Substitutions in a nanobody directed at a Xenorhabdus core-binding domain

A histidine on a helix, with aspartates, asparagines, lysines and leucines nearby, marked the site examined here on the core-binding (CB) domain-containing protein of Xenorhabdus cabanillasii. All structures and effects on binding were computed predictions, not laboratory measurements.

Target sequence: MRAAELERNGVSTQNDTEDLTVGDLLHKYLNDPDLGGKAGKTKKYVLNMLLDSDLSKLTLSELSVSHIIEYCKQRRSTGITPSTINHDVSYLTSVLKSAKPIYNIDYVSNPAYEARPLLIQMG

Starting nanobody (VHH), numbered sequentially along the chain: QVQLVESGGGLVQAGGSLRLACIASGRTSSIQAMAWFRQAPGKEREFVAAIYDGSRLNYYGESVKGRFTISRDNAKNTVYLQMNRLKPEDTAVYFCAASRSRRYVELLEEAIDFWGQGTQVTVSS

Predicted structure:
């Protein structure tokens, strides 16, 4: 509702998906009192940790499954468990799912969702 | 090694306007976020506004939304806070802050790497 009102008032947030970053989407989600604003402390912490990662600087159109896998490999190399990493990826999955239906961003891909079977297979 | 210097504070009547500036110097290329916080006497420091590097979206505390505008002049490494329709409740020391983190505003304060000295804003009724 609110994103659609802003777009109707001439704010051009939808038609520049190549300019929007993963970080921008994470911020929109966390700013939303009905979604990220209601999130528990663990989810907010994970999403903020993703904001500190190189993933957040990629545009939505640049984000790929290989970027997710590389992020996960780097996390594993620091000693974080596969279980914890899979939870982190699942939170990003839910954020990416919100882009089109909630914020009317022309983005329907979900590389985080697509990466999960491969991450499970890798261990 | 980043230094932040605020200016523009002062005394203003309710309903008036002030423009704060924060000039960053030193190794500024690592900064991912700049923000304003404020602290009134006897109160905890509160978030006012944030601007993130490379983002088209800025963020505001609920009490200042619609009245304050944060902006940046990258050529001068300067961040501004335009404060309109000031109220006595806006009286506080305003701090410029910078972070190497892109954390969302709710958790940004704990990730601030550099603080300015603060500038006093006093709004008389």
């Amino acid at each position: 509702m609110r994103a659609a009102e802003l777009e109707r008032n001439g704010v051009s947030t939808q038609n520049d998906t190549e300019d929007l970053t993963v970080g921008d989407l994470l911020h929109k989600y966390l700013n939303d009192p009905d979604l990220g604003g209601k999130a528990g402390k663990t989810k907010k912490y994970v999403l903020n940790m993703l904001l500190d990662s190189d993933l957040s600087k990629l545009t939505l159109s640049e984000l790929s499954v290989s970027h997710i896998i590389e992020y996960c490999k780097q996390r594993r190399s620091t000693g974080i468990t596969p279980s914890t990493i899979n939870h982190d990826v699942s939170y990003l999955t839910s954020v990416l799912k919100s882009a089109k239906p909630i914020y009317n961003i022309d983005y329907v891909s979900n590389p985080a969702y697509e990466a999960r079977p491969l991450l499970i297979q890798m261990g | 090694q980043v230094q932040l210097v605020e200016s523009g504070g002062g005394l203003v009547q309710a309903g008036g306007s002030l423009r704060l500036a924060c000039i960053a110097s030193g190794r500024t290329s690592s900064i991912q976020a700049m923000a304003w916080f404020r602290q009134a006497p006897g109160k905890e420091r509160e978030f006012v506004a944030a601007i993130y590097d490379g983002s088209r979206l800025n963020y505001y505390g609920e009490s200042v939304k619609g009245r304050f505008t944060i902006s940046r002049d990258n050529a001068k490494n300067t961040v501004y806070l335009q404060m309109n329709r000031l109220k006595p409740e806006d009286t506080a020391v305003y701090f410029c802050a910078a972070s190497r983190s892109r954390r969302y505003v709710e958790l940004l304060e704990e990730a601030i790497d550099f603080w300015g000295q603060g500038t006093q804003v006093t709004v008389s009724s």

In the starting model, that histidine, target His27, met binder Tyr52 and Tyr59 from CDR2 and Arg102 and Tyr104 from CDR3. CDR2 also reached target Asp24, Lys28 and Asn31, while the contacts of CDR3 extended to target Lys44, Asn48 and Asp52. Each substitution was made in the best design so far, the incumbent, and compared with it.

(1) Introduced into this binder, Tyr52 to His was a predicted setback for binding. The tyrosine had rested against target His27. The variant could not be placed reliably on the target, so its contacts offered no explanation, and the starting design was kept.

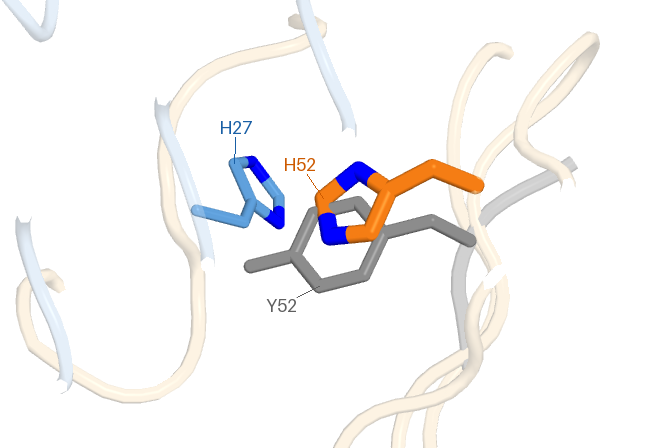
Binder Tyr52 to His, with the old side chain in gray, the new one in orange and target His27 in blue. Each close-up shows one of several predicted models, with close polar atoms joined by dashes; some don't hold up in repeat predictions, and the text doesn't count them.

(2) Against the target, the Tyr59 to Asp variant was predicted to perform far worse than the incumbent. The ring had lain against target His27 and Asn31, and no dependable pose emerged with aspartate. A negative charge may have been unwelcome near target Asp24.

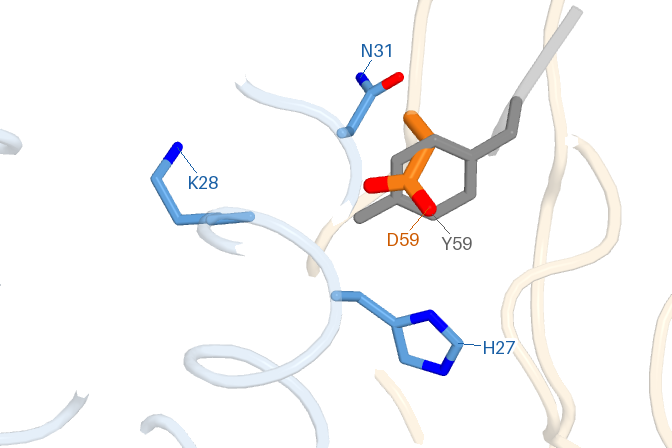
Binder Tyr59 to Asp, with target His27, Lys28 and Asn31.

(3) Versus the incumbent, the Leu57 to Tyr variant was expected to bind about equally well. Both side chains leaned on target Lys28, suggesting that the ring merely reproduced what leucine supplied in this pose. Leucine was retained.

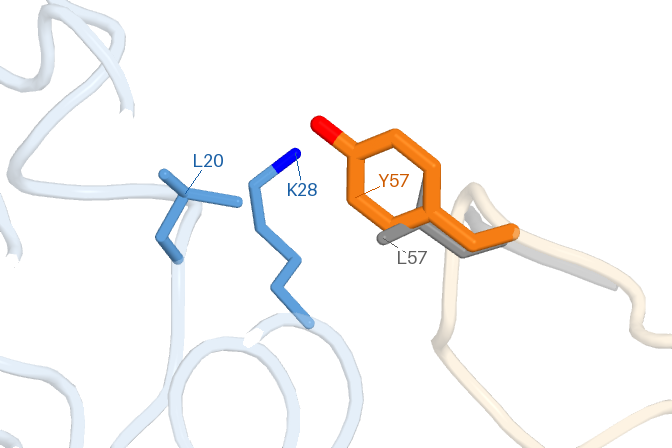
Binder Leu57 to Tyr, with target Leu20 and Lys28.

(4) For the Leu107 to Ile variant, modelled binding at the interface was weaker. This CDR3 leucine had sat against target Asn48. Isoleucine branches closer to the backbone and may have fitted the loop less well, but the variant's pose was too uncertain to show a cause.

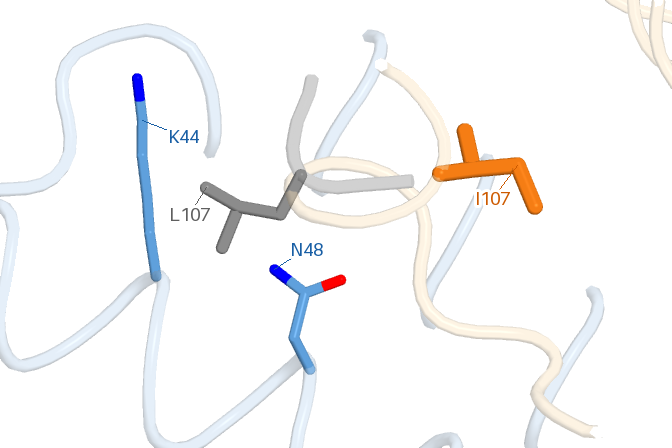
Binder Leu107 to Ile, laid onto the earlier design's pose, with target Lys44 and Asn48.

(5) For Tyr59 to Arg, predicted binding was sharply down. As with aspartate, replacing the ring beside target His27 and Asn31 left no trustworthy pose. Since both charges fared badly, simple repulsion seemed an incomplete explanation, and the position may have been unsuited to charge of either sign.

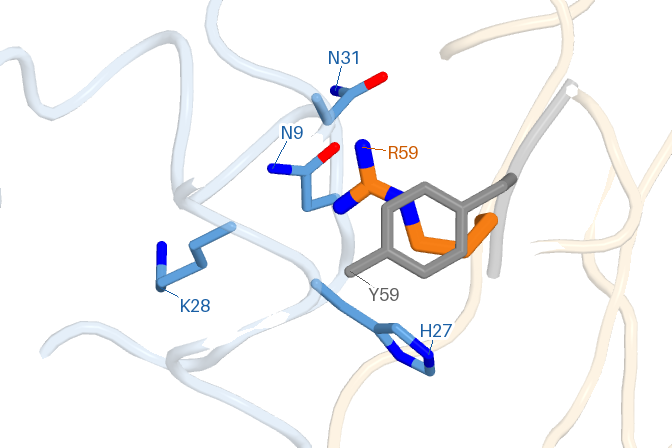
Binder Tyr59 to Arg, with target Asn9, His27, Lys28 and Asn31.

(6) Tyr104 to Asn appeared highly beneficial to predicted binding, and the variant became the incumbent. The tyrosine had packed against target His27, Leu30 and Asn31. Asparagine kept the His27 packing, the hydrogen bond to Asn31 and the bond from its own backbone to target Asn48, and it added a hydrogen bond to His27. The pose shifted, bringing binder Arg56 onto target Asp19, Leu20 and Asp24. In exchange, binder Tyr59 left target Asn31, binder Ser101 lost its bond to target Asp52, and the backbone of binder Arg102 released His27. A short amide probably suited this polar spot and allowed a better seating of CDR2.

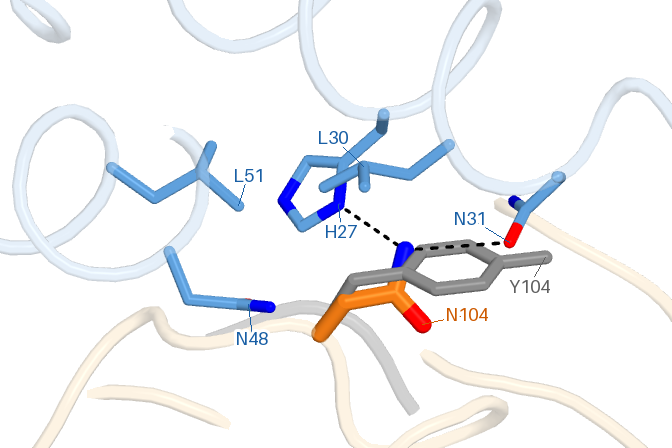
Binder Tyr104 to Asn, with target His27, Leu30, Asn31, Asn48 and Leu51.

(7) Introduced into the new incumbent, Asn104 to Leu was a large setback for computed binding. Leucine nestled against target His27, Leu30 and Leu51 and kept the backbone bond to Asn48, but its side chain could not hydrogen-bond to His27 or Asn31. The pose moved, and binder Leu57 and Tyr59 lost their bonds to target Asp24. Nonpolar packing apparently could not replace the similarly sized amide.

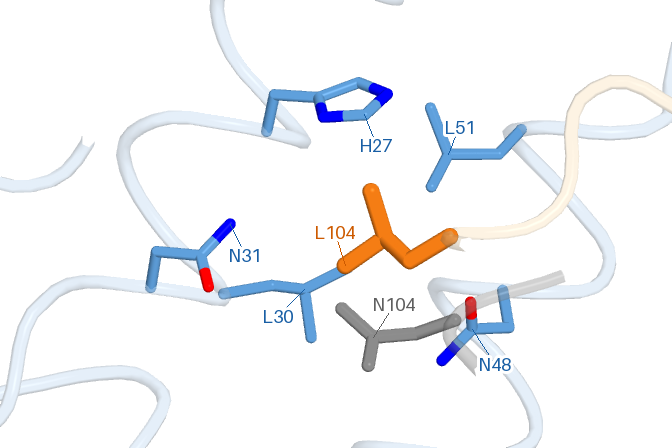
Binder Asn104 to Leu, with target His27, Leu30, Asn31, Asn48 and Leu51.

(8) Against the target, the Ser101 to Arg variant performed far worse than the incumbent in the prediction. This CDR3 serine had only grazed target Asp52, and arginine pressed against it without forming a salt bridge. Binder Glu106 gained a hydrogen bond to target His27 while Asn104 lost its own, and binder Arg103 left target Asn48. The added bulk may have disturbed the loop more than the opposite charges could repay.

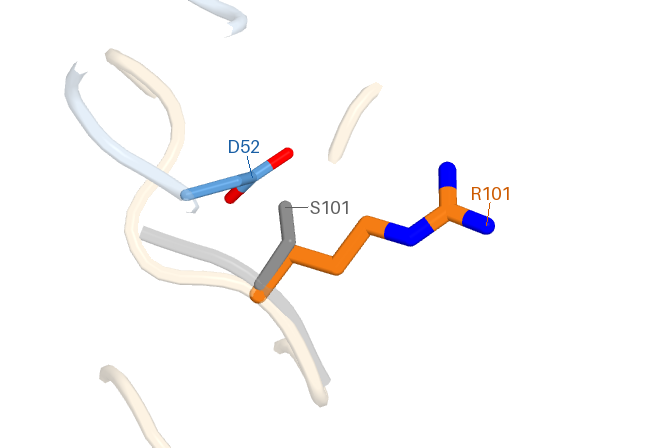
Binder Ser101 to Arg, with target Asp52.

(9) Versus the incumbent, the Arg56 to Tyr variant was predicted to bind worse. Tyrosine preserved the packing against target Asp19 and Leu20 and the backbone bond to Asp24, and also reached Thr21. However, the arginine's hydrogen bond to the Asp19 backbone disappeared, as did the bond from the backbone of binder Arg102 to target Asp52. These bonds seemed to matter more than broader packing.

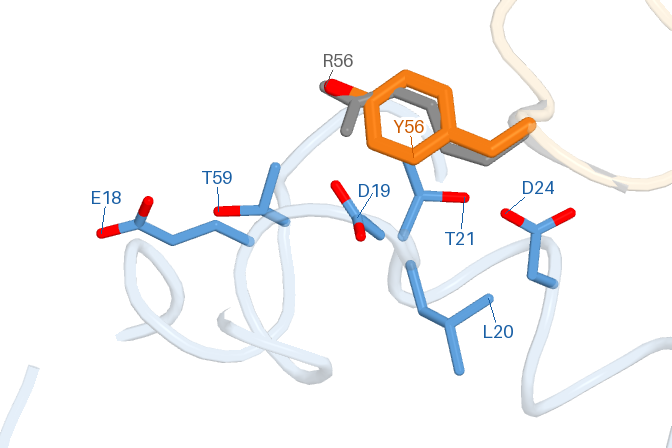
Binder Arg56 to Tyr, with target residues including Asp19, Leu20, Thr21 and Asp24.

(10) For the Arg103 to Lys variant, computed binding was essentially no different. The CDR3 arginine had lain against target Asn48 and formed a salt bridge with Asp52, whereas lysine touched both without the bridge. That pairing therefore looked dispensable, at least with a long, positive side chain in place. Arginine stayed.

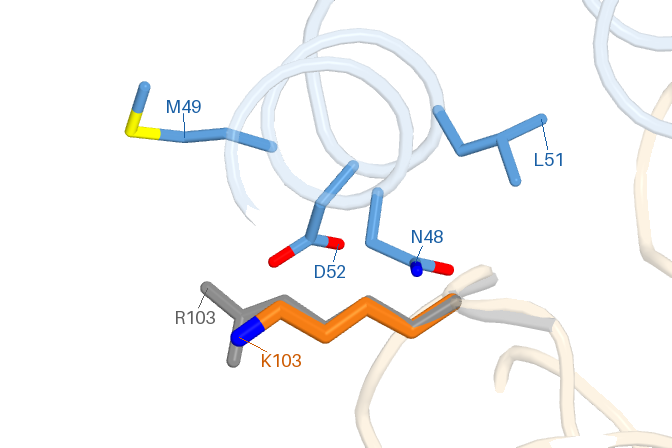
Binder Arg103 to Lys, with target Asn48, Met49, Leu51 and Asp52.

(11) For Asn104 to Val, expected binding was steeply down. Valine contacted target His27 and Leu30 and held the backbone bond to Asn48, but gave up the hydrogen bonds to His27 and Asn31. Binder Leu57 and Tyr59 again lost bonds to target Asp24. Together with leucine, this implied that asparagine's advantage over tyrosine involved polarity as well as smaller size.

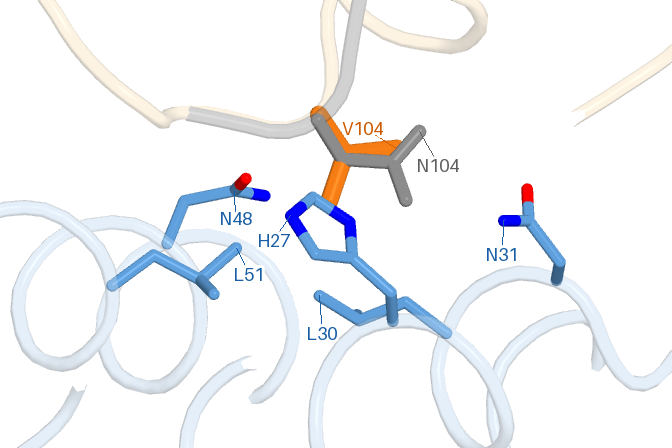
Binder Asn104 to Val, with target His27, Leu30, Asn31, Asn48 and Leu51.

(12) Gln32 to His appeared strongly detrimental to modelled binding. The CDR1 glutamine had just brushed target Asp52, and histidine found no stable partner on the target. So small a direct change hardly explained the result. The cost may have been indirect, since binder Asn104 lost its hydrogen bond to target His27, and binder Tyr59 its bond to the target Asp24 backbone.

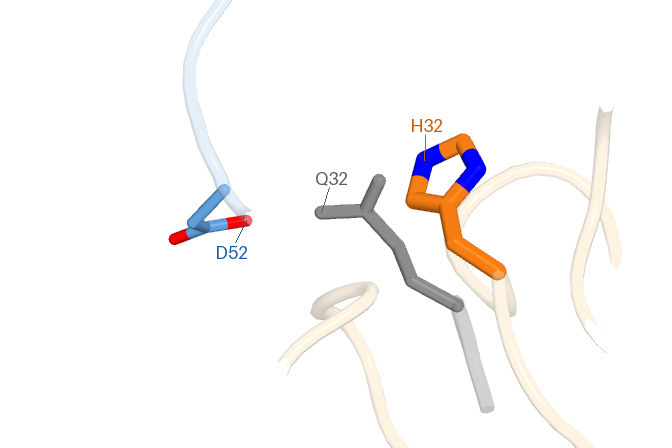
Binder Gln32 to His, with target Asp52.

(13) Introduced into the incumbent, Arg102 to Lys was a major predicted setback for binding. Despite lying against the like-charged target Lys57, arginine had hydrogen-bonded to target Ser56 and the Leu51 backbone, while its own backbone bonded to Asp52. Lysine made only glancing contact with these residues and His27. Charge alone was apparently insufficient, probably because arginine's broad guanidinium group can reach several acceptors at once.

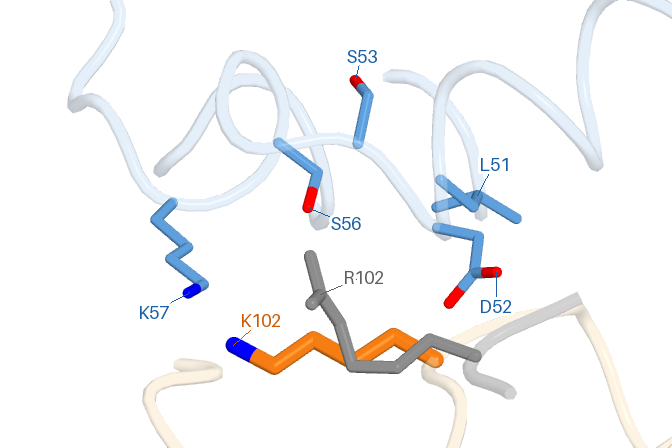
Binder Arg102 to Lys, with target Leu51, Asp52, Ser53, Ser56 and Lys57.

(14) Against the target, the Tyr52 to Thr variant was computed to perform about on par with the incumbent and was not adopted. The ring's contact with target His27 vanished and threonine made no lasting contact, although binder Leu107 gained one with target Asn31. The ring thus seemed unnecessary here. The earlier penalty for histidine may have reflected its own chemistry or the starting pose.

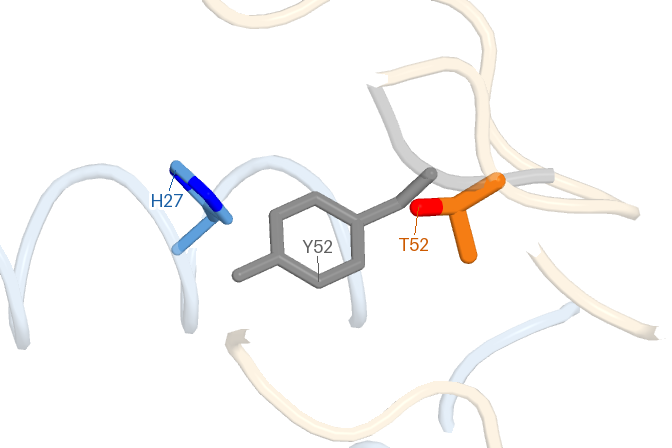
Binder Tyr52 to Thr, with target His27.

(15) Versus the incumbent, the Tyr59 to Thr variant was predicted to bind better, and the substitution was carried forward. Tyrosine had hydrogen-bonded to the side chain and backbone of target Asp24 and rested on His27, while threonine only skimmed His27 and Asn31. The contacts did not explain the gain. A small, neutral residue may have fitted the shifted pose more easily; aspartate and arginine were both charged and had been tried before that shift.

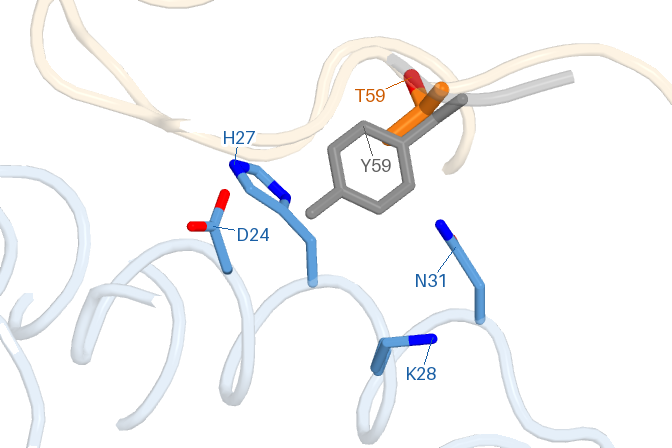
Binder Tyr59 to Thr, with target Asp24, His27, Lys28 and Asn31.

(16) For the Leu57 to Glu variant, the modelled interface bound far worse. In the incumbent, leucine covered target Leu20 and Asp24 and bonded to Asp24 through its backbone. Glutamate instead formed a salt bridge with target Lys28 and a backbone bond to His27. The pose shifted, and binder Arg56 lost its bond to the target backbone at Asp19, as did Arg102 at Asp52 and Ser53. The new ion pair apparently did not offset the displacement.

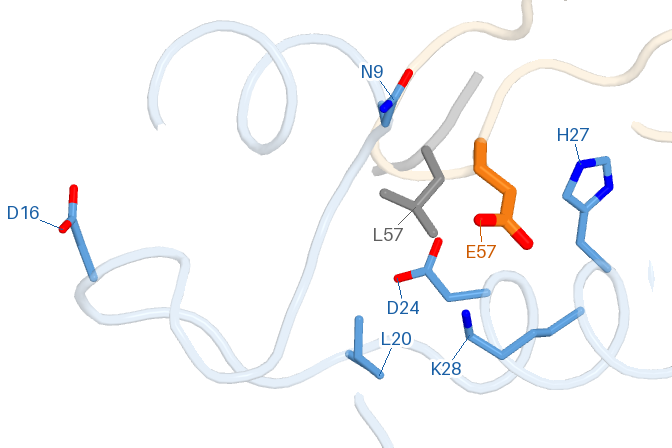
Binder Leu57 to Glu, with target residues including Leu20, Asp24, His27 and Lys28.

(17) For Leu57 to Phe, predicted binding was far down. The ring lay against target Leu20, Asp24 and Lys28, but the backbone bond to Asp24 was lost. So were bonds from binder Arg102 to target Asp52 and from binder Glu106 to target Asn31. Tyrosine had been tolerated when this position contacted only Lys28, so the later seating may have left less room for a ring.

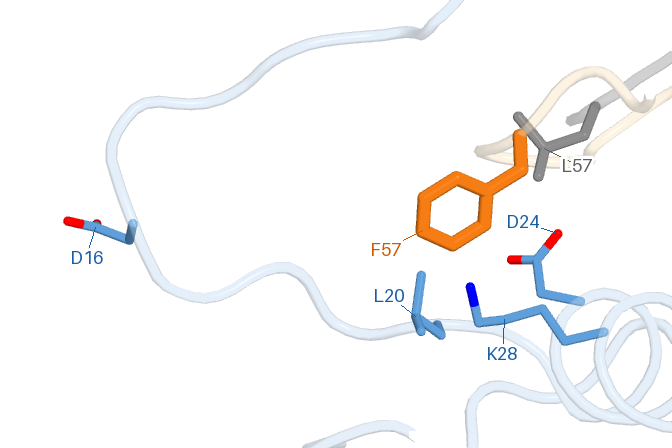
Binder Leu57 to Phe, with target Asp16, Leu20, Asp24 and Lys28.

The best design overall came from trial 15 and combined Tyr104 to Asn with Tyr59 to Thr. It was predicted to bind far better than the start, and its interface was modelled with confidence.

Final sequence: QVQLVESGGGLVQAGGSLRLACIASGRTSSIQAMAWFRQAPGKEREFVAAIYDGSRLNTYGESVKGRFTISRDNAKNTVYLQMNRLKPEDTAVYFCAASRSRRNVELLEEAIDFWGQGTQVTVSS

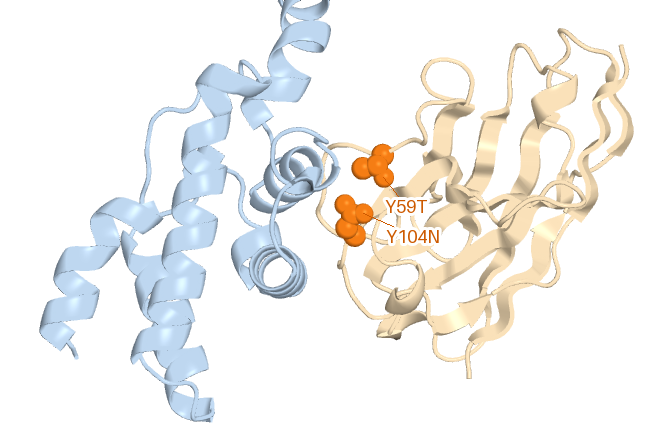
The whole final complex, with the target in pale blue, the binder in pale orange and the substituted binder side chains Thr59 and Asn104 as orange spheres.

For this target, the predictions favored well-placed hydrogen bonds over added bulk or charge pairing. At binder position 104 they preferred a short amide bonding to target His27 and Asn31. They favored arginine at 102, engaging target Ser56 and the backbone from Leu51 to Ser53, and at 56, reaching the target Asp19 backbone. Leucine suited position 57, over target Leu20 and Asp24, and the small, neutral threonine suited 59. Binder Glu106, Leu107 and Leu108 completed the interface at target Asn31, Leu30 and Asn48, respectively. There was some latitude for threonine at binder position 52 and lysine at 103.

The predictions argued against aliphatic residues or tyrosine at binder position 104, lysine at 102, tyrosine at 56, and glutamate or phenylalanine at 57. In the starting design they also disfavored charge at 59, histidine at 52 and isoleucine at 107. Even lightly engaged positions called for care, since arginine at 101 and histidine at 32 each came with a large predicted loss and without the hydrogen bond between binder Asn104 and target His27.